The surface this binder covers lies on the biotin carboxyl carrier protein subunit of Bradyrhizobium acetyl-CoA carboxylase. It takes in the N-terminal residues and the strand that follows them, a neighbouring patch of strand and loop, and part of the C-terminal tail.

The target sequence: MLMVETRIVAELSGRIISLSVGVGDKVGEGQEVAVVEAMKMEIPLASPVSGVVVGVFCQPDEMVSEGAPILSIKFASEEGSHDA

The starting binder, an antibody Fv: VH: QVQLVQSGAEVKKPGSSVKVSCKASGGSISEFAIGWVRQAPGQGLEWVGSVISIFGITNYARKFQGRVTITADKSSNIAYMELTSLRFEDTAVYYCARLNAIKEGNRIHAEPDDDNVWGQGTTVTVSS VL: QSALTQPPSASGSPGQSVTISCTGTYNDVGFLYYVSWYQQHAGKVPKLMIFEATKRPSGVPDRFSGSKSGNTASLTVSGLQAEDEADYYCSSFVTSLDELVFGGGTKLTVL

Computed backbone of the complex, before any changes:
């Protein structure tokens, strides 16, 4: 099983507006998974990979610091191996 | 289910080297990371380093930087930890353990997850 | 010294709860979310009890729980039993050091 856990972190300190996925959900590359408010802007976060959500580290309305984890997604690989 | 079996006990002289093996079965070592932990007699656990073989990525604790090399051979399904310039304080039990590969931006490293598998340990004794 | 500080010992009587702390010496945001806890009985291989701060691996009793607040992670063992007597270690990847670190360990005694 070739699985890599990709962590999606806050790029800036902000507030979690919404989470559109939960643990066990399948996601596609580019799929919006969260929205963070920073600098009075709503910043959508997209999954960088196709995979399955395996971690949710925050809740809506929670304040998060720059670098704080929001979600993690395990790769589902069709090729049997995966280079970063 | 993955199992990790380590090589047997070693007695070494100061200044020499030791290479401990960790053979995986029930899964390929290219499917996970391998970490190395040691424990000196009566002391706590200490990370030595790790390898994520599929990416060719190693991480060494600063204490061991320059003296440790951690490798993995996919064809034999064996990971190795080699420690050089041995000192008396390197006397310890050395464990290998399965770790999870983590990607965060451009950084890739290893951490534990719920697939907790450890080798049985290899006692390395450094004495003159 | 370790970047993670644990008390050297803790104790409780059967049926009580004990909390073991793990405090980071660095302001590392990831520490609070990714700390692991290991149990080690004398002469045995360490066993993972908690990962990602609060998650229990399959087969670990729910009387073991992890929590976090501020710069401190905690392991709570409720309903203490004799077999809980062991050494307990926290561990985390410390991004400022770019390495995995163990705390110094806590010897838990069941009275």
């Amino acid at each position: 099983m070739l699985m890599v856990e990709t962590r999606i972190v806050a790029e800036l300190s902000g507030r979690i507006i919404s989470l559109s996925v939960g643990v066990g959900d399948k996601v596609g590359e580019g799929q919006e998974v969260a929205v963070v408010e920073a600098m009075k802007m709503e910043i959508p976060l997209a999954s960088p990979v196709s995979g399955v959500v395996v971690g949710v580290f925050c809740q809506p309305d929670e304040m998060v610091s720059e670098g704080a984890p929001i979600l993690s997604i395990k790769f589902a690989s069709e090729e049997g191996s995966h280079d970063a | 289910q993955v199992q990790l079996v380590q090589s047997g006990a070693e007695v070494k002289k100061p200044g020499s080297s030791v290479k401990v093996s960790c053979k995986a079965s029930g899964g390929s070592i290219s499917e996970f990371a391998i970490g190395w932990v040691r424990q000196a007699p009566g002391q706590g656990l200490e990370w030595v380093g790790s390898v994520i073989s599929i990416f060719g990525i190693t991480n060494y604790a600063r204490k061991f930087q320059g003296r440790v090399t951690i490798t993995a051979d996919k064809s034999s399904n064996i990971a190795y930890m080699e420690l050089t310039s041995l000192r008396f304080e390197d006397t310890a039990v050395y464990y290998c353990a399965r770790l999870n590969a983590i990607k965060e931006g451009n950084r890739i490293h290893a951490e534990p997850d719920d697939d907790n598998v450890w080798g049985q340990g290899t006692t390395v004794t450094v004495s003159s | 010294q370790s970047a993670l500080t644990q008390p050297p010992s803790a104790s409780g009587s059967p049926g009580q709860s004990v909390t073991i702390s793990c405090t980071g010496t660095y302001n590392d945001v990831g520490f609070l979310y990714y700390v692991s806890w290991y149990q080690q009985h004398a002469g045995k291989v360490p066993k993972l009890m908690i990962f990602e701060a609060t998650k229990r691996p399959s087969g670990v009793p729910d009387r073991f729980s992890g929590s976090k607040s501020g710069n401190t992670a905690s392991l709570t063992v409720s309903g203490l039993q004799a077999e809980d007597e062991a050494d307990y270690y926290c561990s985390s990847f410390v991004t400022s050091l770019d390495e995995l670190v163990f705390g110094g360990g806590t010897k838990l005694t069941v009275l």

Binder residues carry the prefix VH or VL and are numbered sequentially along each chain; residues without a prefix belong to the target. Every structure and every change in binding described here is computed, and none is measured. Each variant is made from the baseline, the best design so far, and compared with it.

Would you kindly tell me whether VH S30T + VH F55H + VH I102Q is a gain or a loss for binding? Seemingly a large predicted loss. In the baseline, VH F55 rests against V4 and H82, VH I102 lies across E5 and R7, and VH S30 grazes L2. The variant cannot be placed reliably on the target. Making two hydrophobic contact residues more polar may be responsible, but the substitutions cannot be separated.

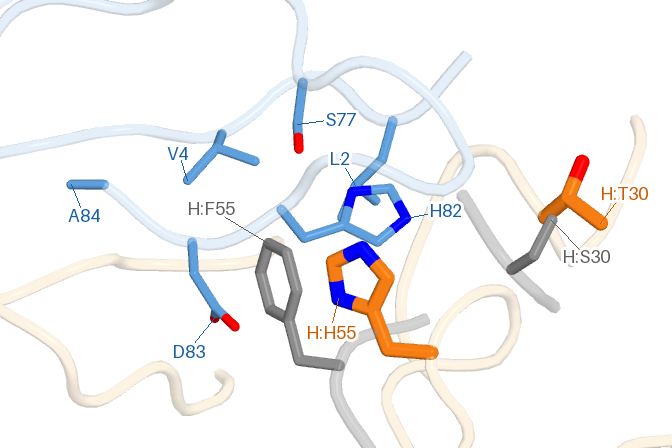
VH F55H and VH S30T near L2, V4 and H82, with old side chains gray, new ones orange and target residues blue. Only one of the repeated predictions is pictured each time, with dashes for its possible hydrogen bonds; the text counts only contacts that most of the models share.

Judge the VH E31D + VH I102M variant: does binding to the target drop? Yes, it is predicted to drop. The shorter VH D31 keeps the hydrogen bond to the M1 backbone but no longer packs against that residue, while VH M102 still covers E5 and R7. Lost packing or methionine's flexibility may outweigh a new salt bridge between VH K74 and E79.

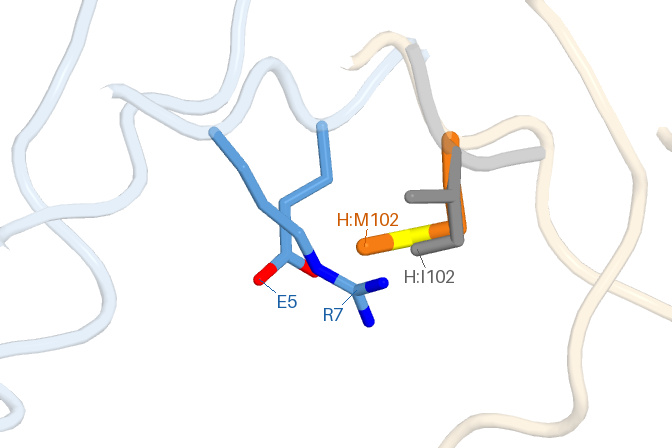
VH I102M beside E5 and R7.

Could you say whether after VH I102V + VL Y33L the binder attaches better than before? No, it is expected to attach far less well. VL Y33 ordinarily lies against F57 and P69, both natural partners for an aromatic ring. With that ring removed and VH I102 shortened beside E5 and R7, no dependable bound arrangement emerges.

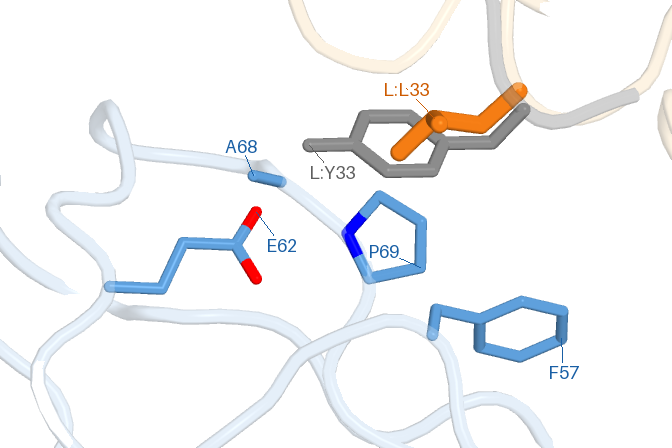
VL Y33L near F57, A68 and P69.

Is VH I102K + VL Y33L a gain or a loss, in your view? A large loss, by prediction. The ring facing F57 and P69 is again missing, and lysine brings a positive charge to a site bordered by R7 as well as E5. The modelled complex is too uncertain to show what either new side chain does.

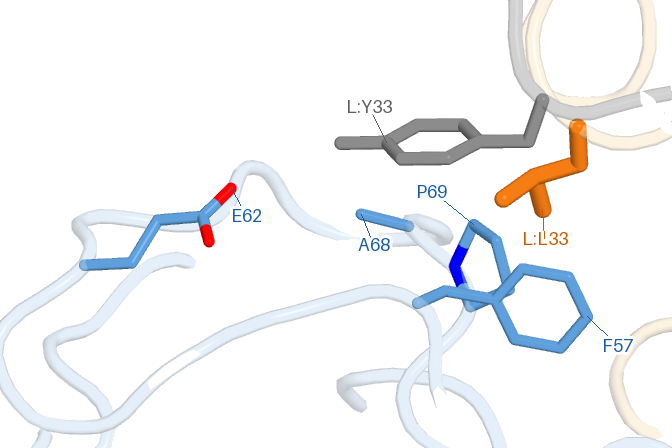
VL Y33L near F57 and P69, with the variant laid onto the baseline's pose.

Judge VH S30T + VL Y33L + VL Y34D: does binding fall? Yes, computed binding falls steeply. VH I102 is intact this time, yet the binder again finds no convincing position. VL Y34 normally touches R7, F57 and P69. Aspartate might suit the arginine, but removing both tyrosines probably leaves the hydrophobic pair poorly covered.

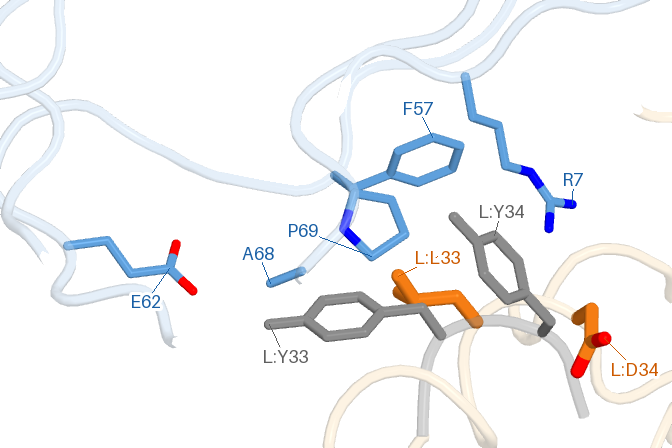
VL Y33L and VL Y34D with R7, F57 and P69.

After VH K103R + VL Y34F, does the binder attach better? Yes, it is predicted to attach better. VH R103 keeps the backbone hydrogen bonds to E5 and R7, and VL F34 keeps the packing against R7, F57 and P69. Shedding a hydroxyl may suit that largely nonpolar patch, though the unchanged contacts do not explain the gain. Both substitutions enter the baseline.

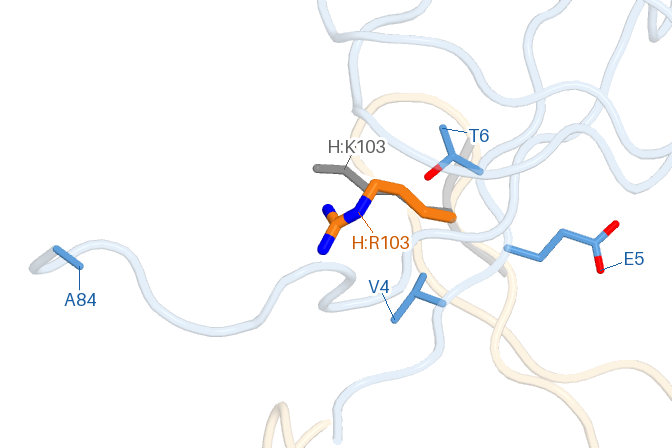
VH K103R alongside V4, E5 and T6.

Would you call VH E31D + VH F55L a gain or a loss? Seemingly a gain in modelled binding. Where VH E31 only brushes M1 and M3 in this baseline, VH D31 packs against M1 and hydrogen-bonds to its backbone. VH L55 trades phenylalanine's contact with V4 for an aliphatic one with L2. Since VH E31D also appears in an earlier losing variant, it may not help by itself. Both substitutions are carried forward.

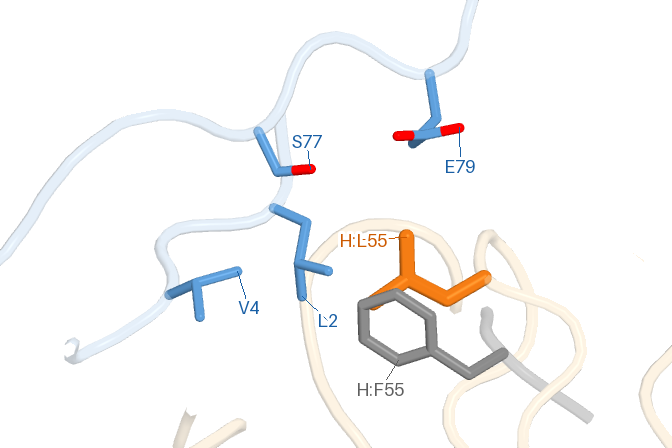
VH F55L near L2 and V4.

Judge VH A101F + VL E52Y: does binding drop? Yes, the predicted drop is large. VH A101 touches L2 and forms a backbone hydrogen bond with E5; phenylalanine reaches V4 but loses both interactions. VL Y52 removes a negative charge near E5 and meets F57, which looks favorable. A plausible reading is that the bulky VH F101 disturbs the backbone pairing, though neither substitution is tested alone.

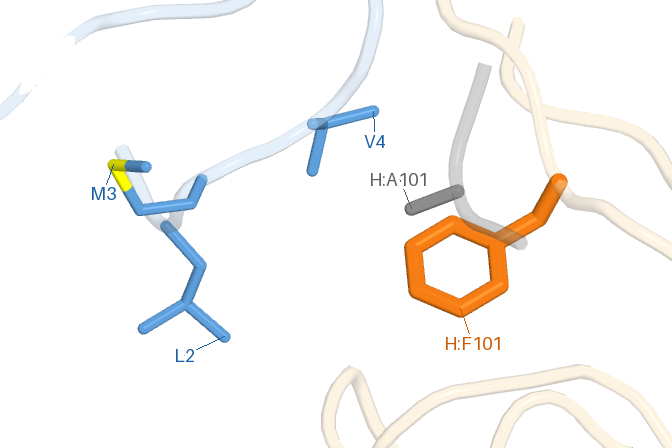
VH A101F beside L2, M3 and V4.

Could you be kind and say whether VH D114E + VL D98K makes the binder attach better? No, it is expected to attach about as before. Neither position touches the target consistently, before or after, which may be why even a charge reversal is tolerated. VH A101 gains contact with V4 and VL K55 bonds to the V54 backbone, but the baseline stays as it is.

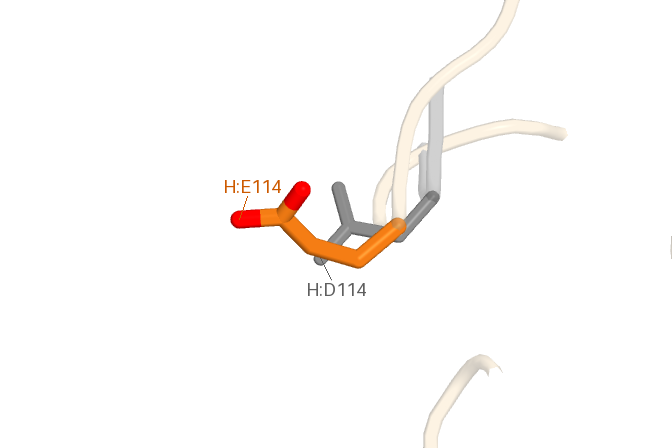
VH D114E, with no target residue close enough to be drawn.

Is VH E104W + VH E111W a gain or a loss for binding? Seemingly a heavy loss, as computed. In the baseline, VH E104 lies against R7 and V9, and VH E111 forms a salt bridge with R7. Two tryptophans strip negative charge from around that arginine and add considerable bulk. Either effect could explain why no trustworthy complex is found.

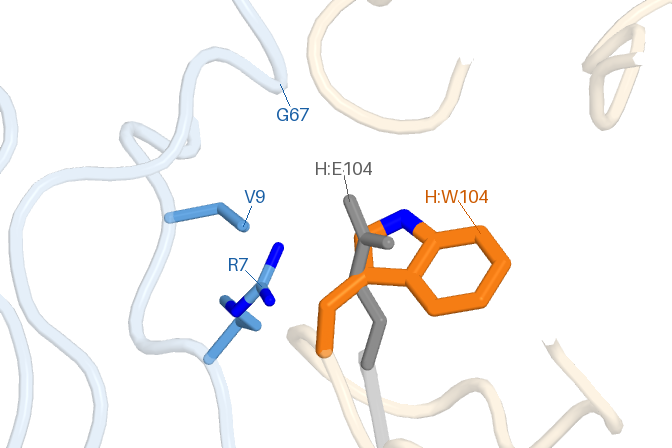
VH E104W near R7, V9 and G67.

Judge VH G105L + VH E111L + VL F34L: does binding weaken? Yes, it is predicted to weaken greatly. VH L111 gives up the salt bridge with R7, and VL L34 keeps R7 but leaves F57 and P69. The binder shifts, so that VH N100 and VH I102 lose E5 and VL V29 loses A68. New contacts, including VH L105 with V9 and E11 and a salt bridge from VL E52 to R7, apparently fail to compensate.

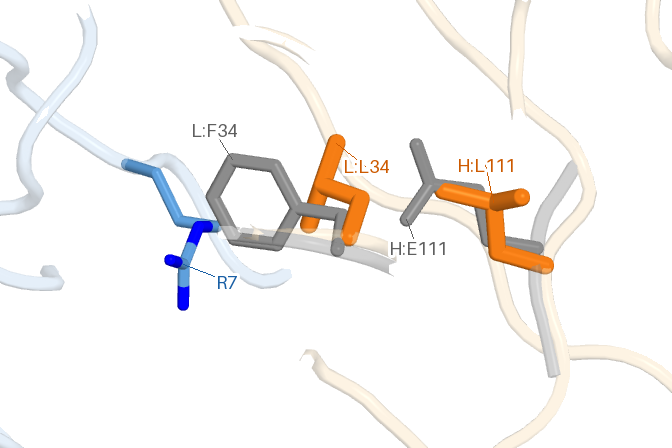
VL F34L and VH E111L around R7, with the old binder laid onto the new pose.

Does the binder attach better after VH I54F + VH D114E + VL G30R? Yes, its modelled attachment improves. VH F54 keeps isoleucine's contact with L2 but not with E79, VH E114 stays off the target, and VL R30 puts a positive charge near R7. VH E104 also loses V9. These contacts offer no clear reason for the gain, although a ring may cover L2 better. All three substitutions join the baseline.

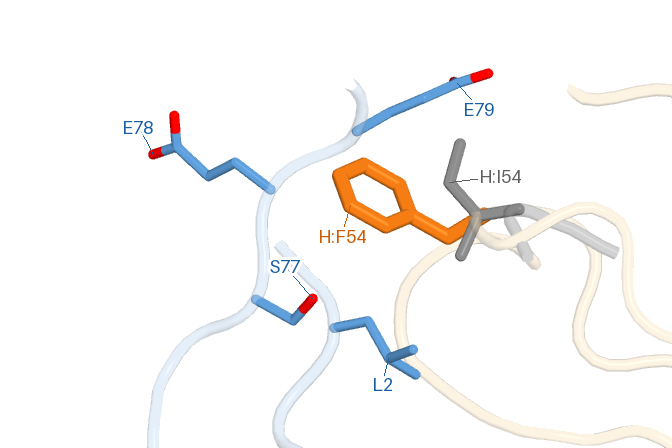
VH I54F with L2, S77, E78 and E79.

Would you kindly weigh VH S30T + VH F54W + VH I102V: gain or loss? Seemingly neither; a predicted wash. VH W54 adds M3 to its contact with L2, VH V102 keeps R7 but loses E5, and VH T30 gives up a faint touch on L2. Elsewhere, VH N100 bonds to K74 and VL E52 meets F57. Gains and losses may cancel, and the baseline is unchanged. That valine is tolerated here casts suspicion on VL Y33L in their earlier pairing.

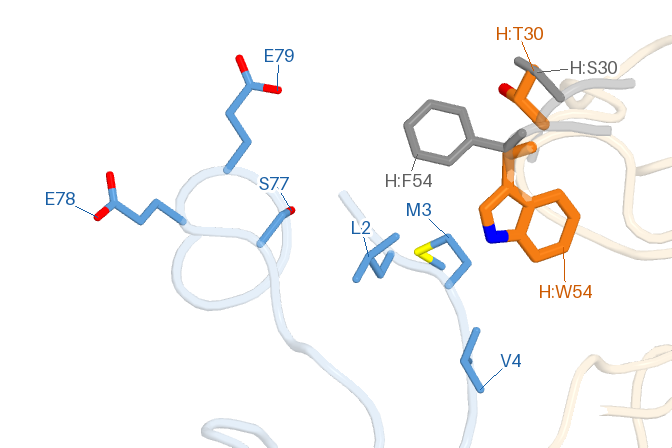
VH F54W and VH S30T near L2, M3 and V4.

Judge VH F54N + VH A101S + VH E111Q: does binding decline? Yes, it is expected to decline. VH N54 still touches L2, but with a small polar group. VH S101 preserves the backbone bond to E5 and reaches V4, while VH Q111 turns the salt bridge with R7 into a neutral hydrogen bond. The missing ring or the missing charge may be the cost, even though VL R30 no longer sits near R7.

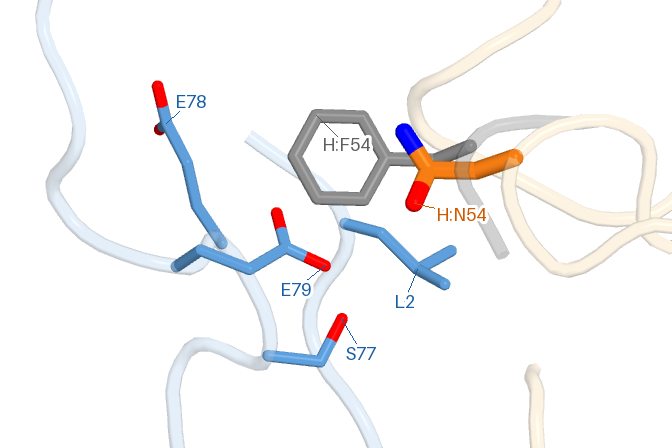
VH F54N with L2, S77, E78 and E79.

Could you say whether VH D31E + VL F34Y improves attachment? No, the binder is predicted to attach less well. Both substitutions restore starting residues. VH E31 skims only M3, where aspartate skims M1, L2 and M3, and VH F54 loses L2. VL Y34 keeps its packing and adds a hydrogen bond to R7, so an extra hydrogen bond does not guarantee a better design.

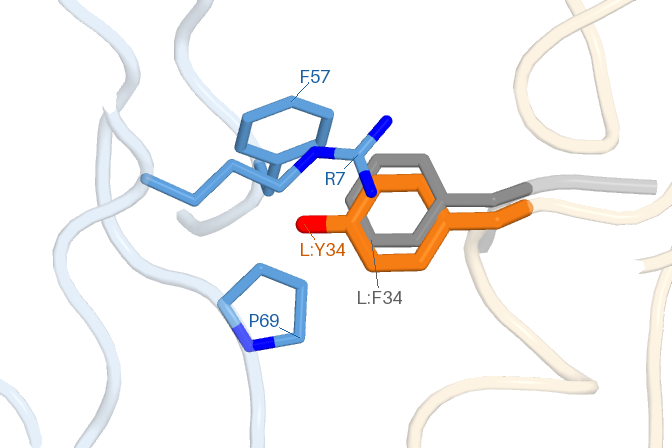
VL F34Y beside R7, F57 and P69.

In your view, is VH F54I + VL F34Y + VL S96K a gain or a loss? Seemingly a loss in computed binding. VH I54 retains L2 and adds contact with E79 and a backbone bond to G80, while VL K96, like the serine before it, makes no lasting contact. VL Y34 holds R7 and P69 but loses F57. The result fits a preference for phenylalanine at VH 54 or VL 34, without isolating either.

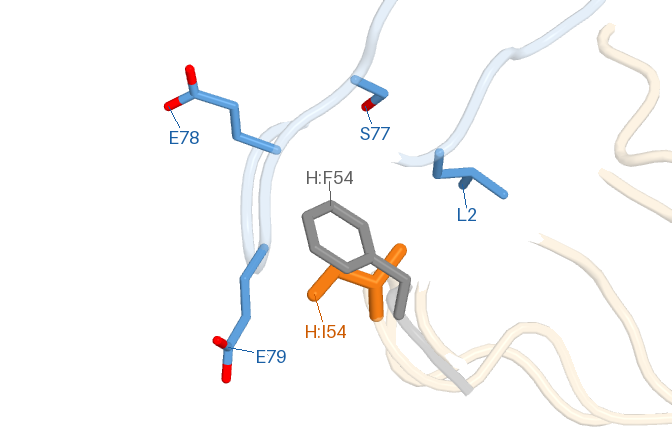
VH F54I with L2, S77, E78 and E79.

Judge VH I34V + VH L99F + VH N100R: does binding drop? No, it is predicted to climb. VH N100 offers E5 a hydrogen bond, whereas VH R100 packs against it and forms a salt bridge, at the price of approaching R7. That charge pairing is the likeliest explanation, although VH V34 and VH F99, neither in regular contact with the target, could help shape the loops. All three pass into the baseline.

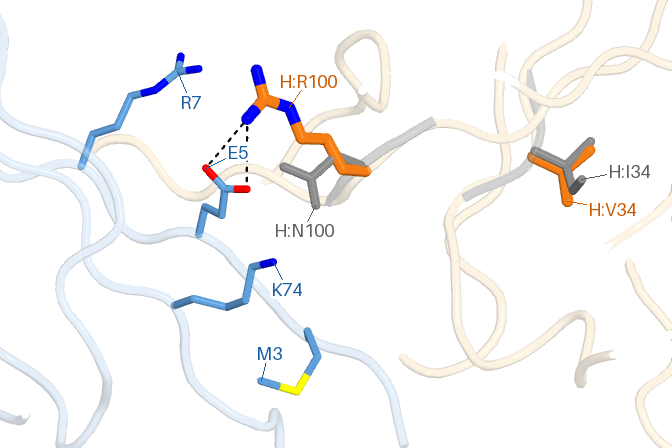
VH N100R and VH I34V with M3, E5, R7 and K74.

After VH F54I + VH H109P + VL L97I, does the binder attach better than before? No, its expected attachment is far poorer. In this baseline VH F54 lies against L2, S77, E78 and E79; isoleucine meets only M3. VH I52 and VH L55 also lose L2, and VH D31 loses its bond to M1. VH P109 grazes R7 as histidine does, and VL I97 stays off the target. The loosened grip around L2 probably matters, but proline may also distort CDR-H3.

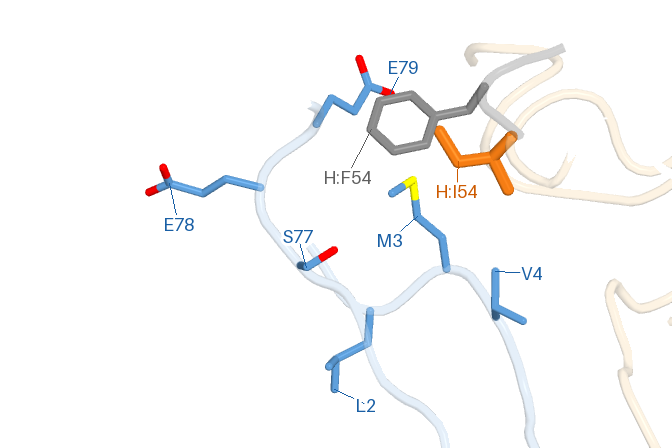
VH F54I near L2, M3, V4 and S77 to E79.

The best design overall is therefore the one produced by VH I34V + VH L99F + VH N100R. It also carries VH E31D, VH I54F, VH F55L, VH K103R, VH D114E, VL G30R and VL Y34F, and is predicted to bind far better than the starting binder, with a confidently modelled interface.

Its sequence: VH: QVQLVQSGAEVKKPGSSVKVSCKASGGSISDFAVGWVRQAPGQGLEWVGSVISFLGITNYARKFQGRVTITADKSSNIAYMELTSLRFEDTAVYYCARFRAIREGNRIHAEPDEDNVWGQGTTVTVSS VL: QSALTQPPSASGSPGQSVTISCTGTYNDVRFLYFVSWYQQHAGKVPKLMIFEATKRPSGVPDRFSGSKSGNTASLTVSGLQAEDEADYYCSSFVTSLDELVFGGGTKLTVL

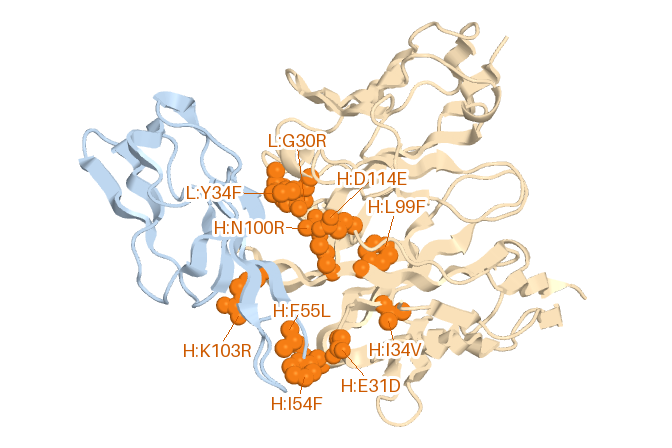
The whole final complex, with the target pale blue, the binder pale orange and side chains that differ from the start as orange spheres.

The predictions favor a binder whose CDR-H3 pairs with the target's backbone at E5 and R7, through a small residue at VH 101 and through VH R103, with a branched hydrophobic side chain at VH 102 between them. Around that strand they favor complementary charges: arginine at VH 100 for E5, and glutamates at VH 104 and VH 111 for R7.

On one flank, F57 and P69 appear to want aromatic rings, with tyrosine at VL 33 and preferably phenylalanine at VL 34. On the other, L2 is best served by the hydrophobic cluster of VH I52, VH F54 and VH L55, with VH D31 bonding to the M1 backbone. Tryptophan also seems tolerated at VH 54.

Because the substitutions come in groups, these preferences remain inferences. The predictions argue against bulk at VH 101, polar replacements at VH 102, removing the acids around R7, and giving up the rings at VH 54, VL 33 or VL 34.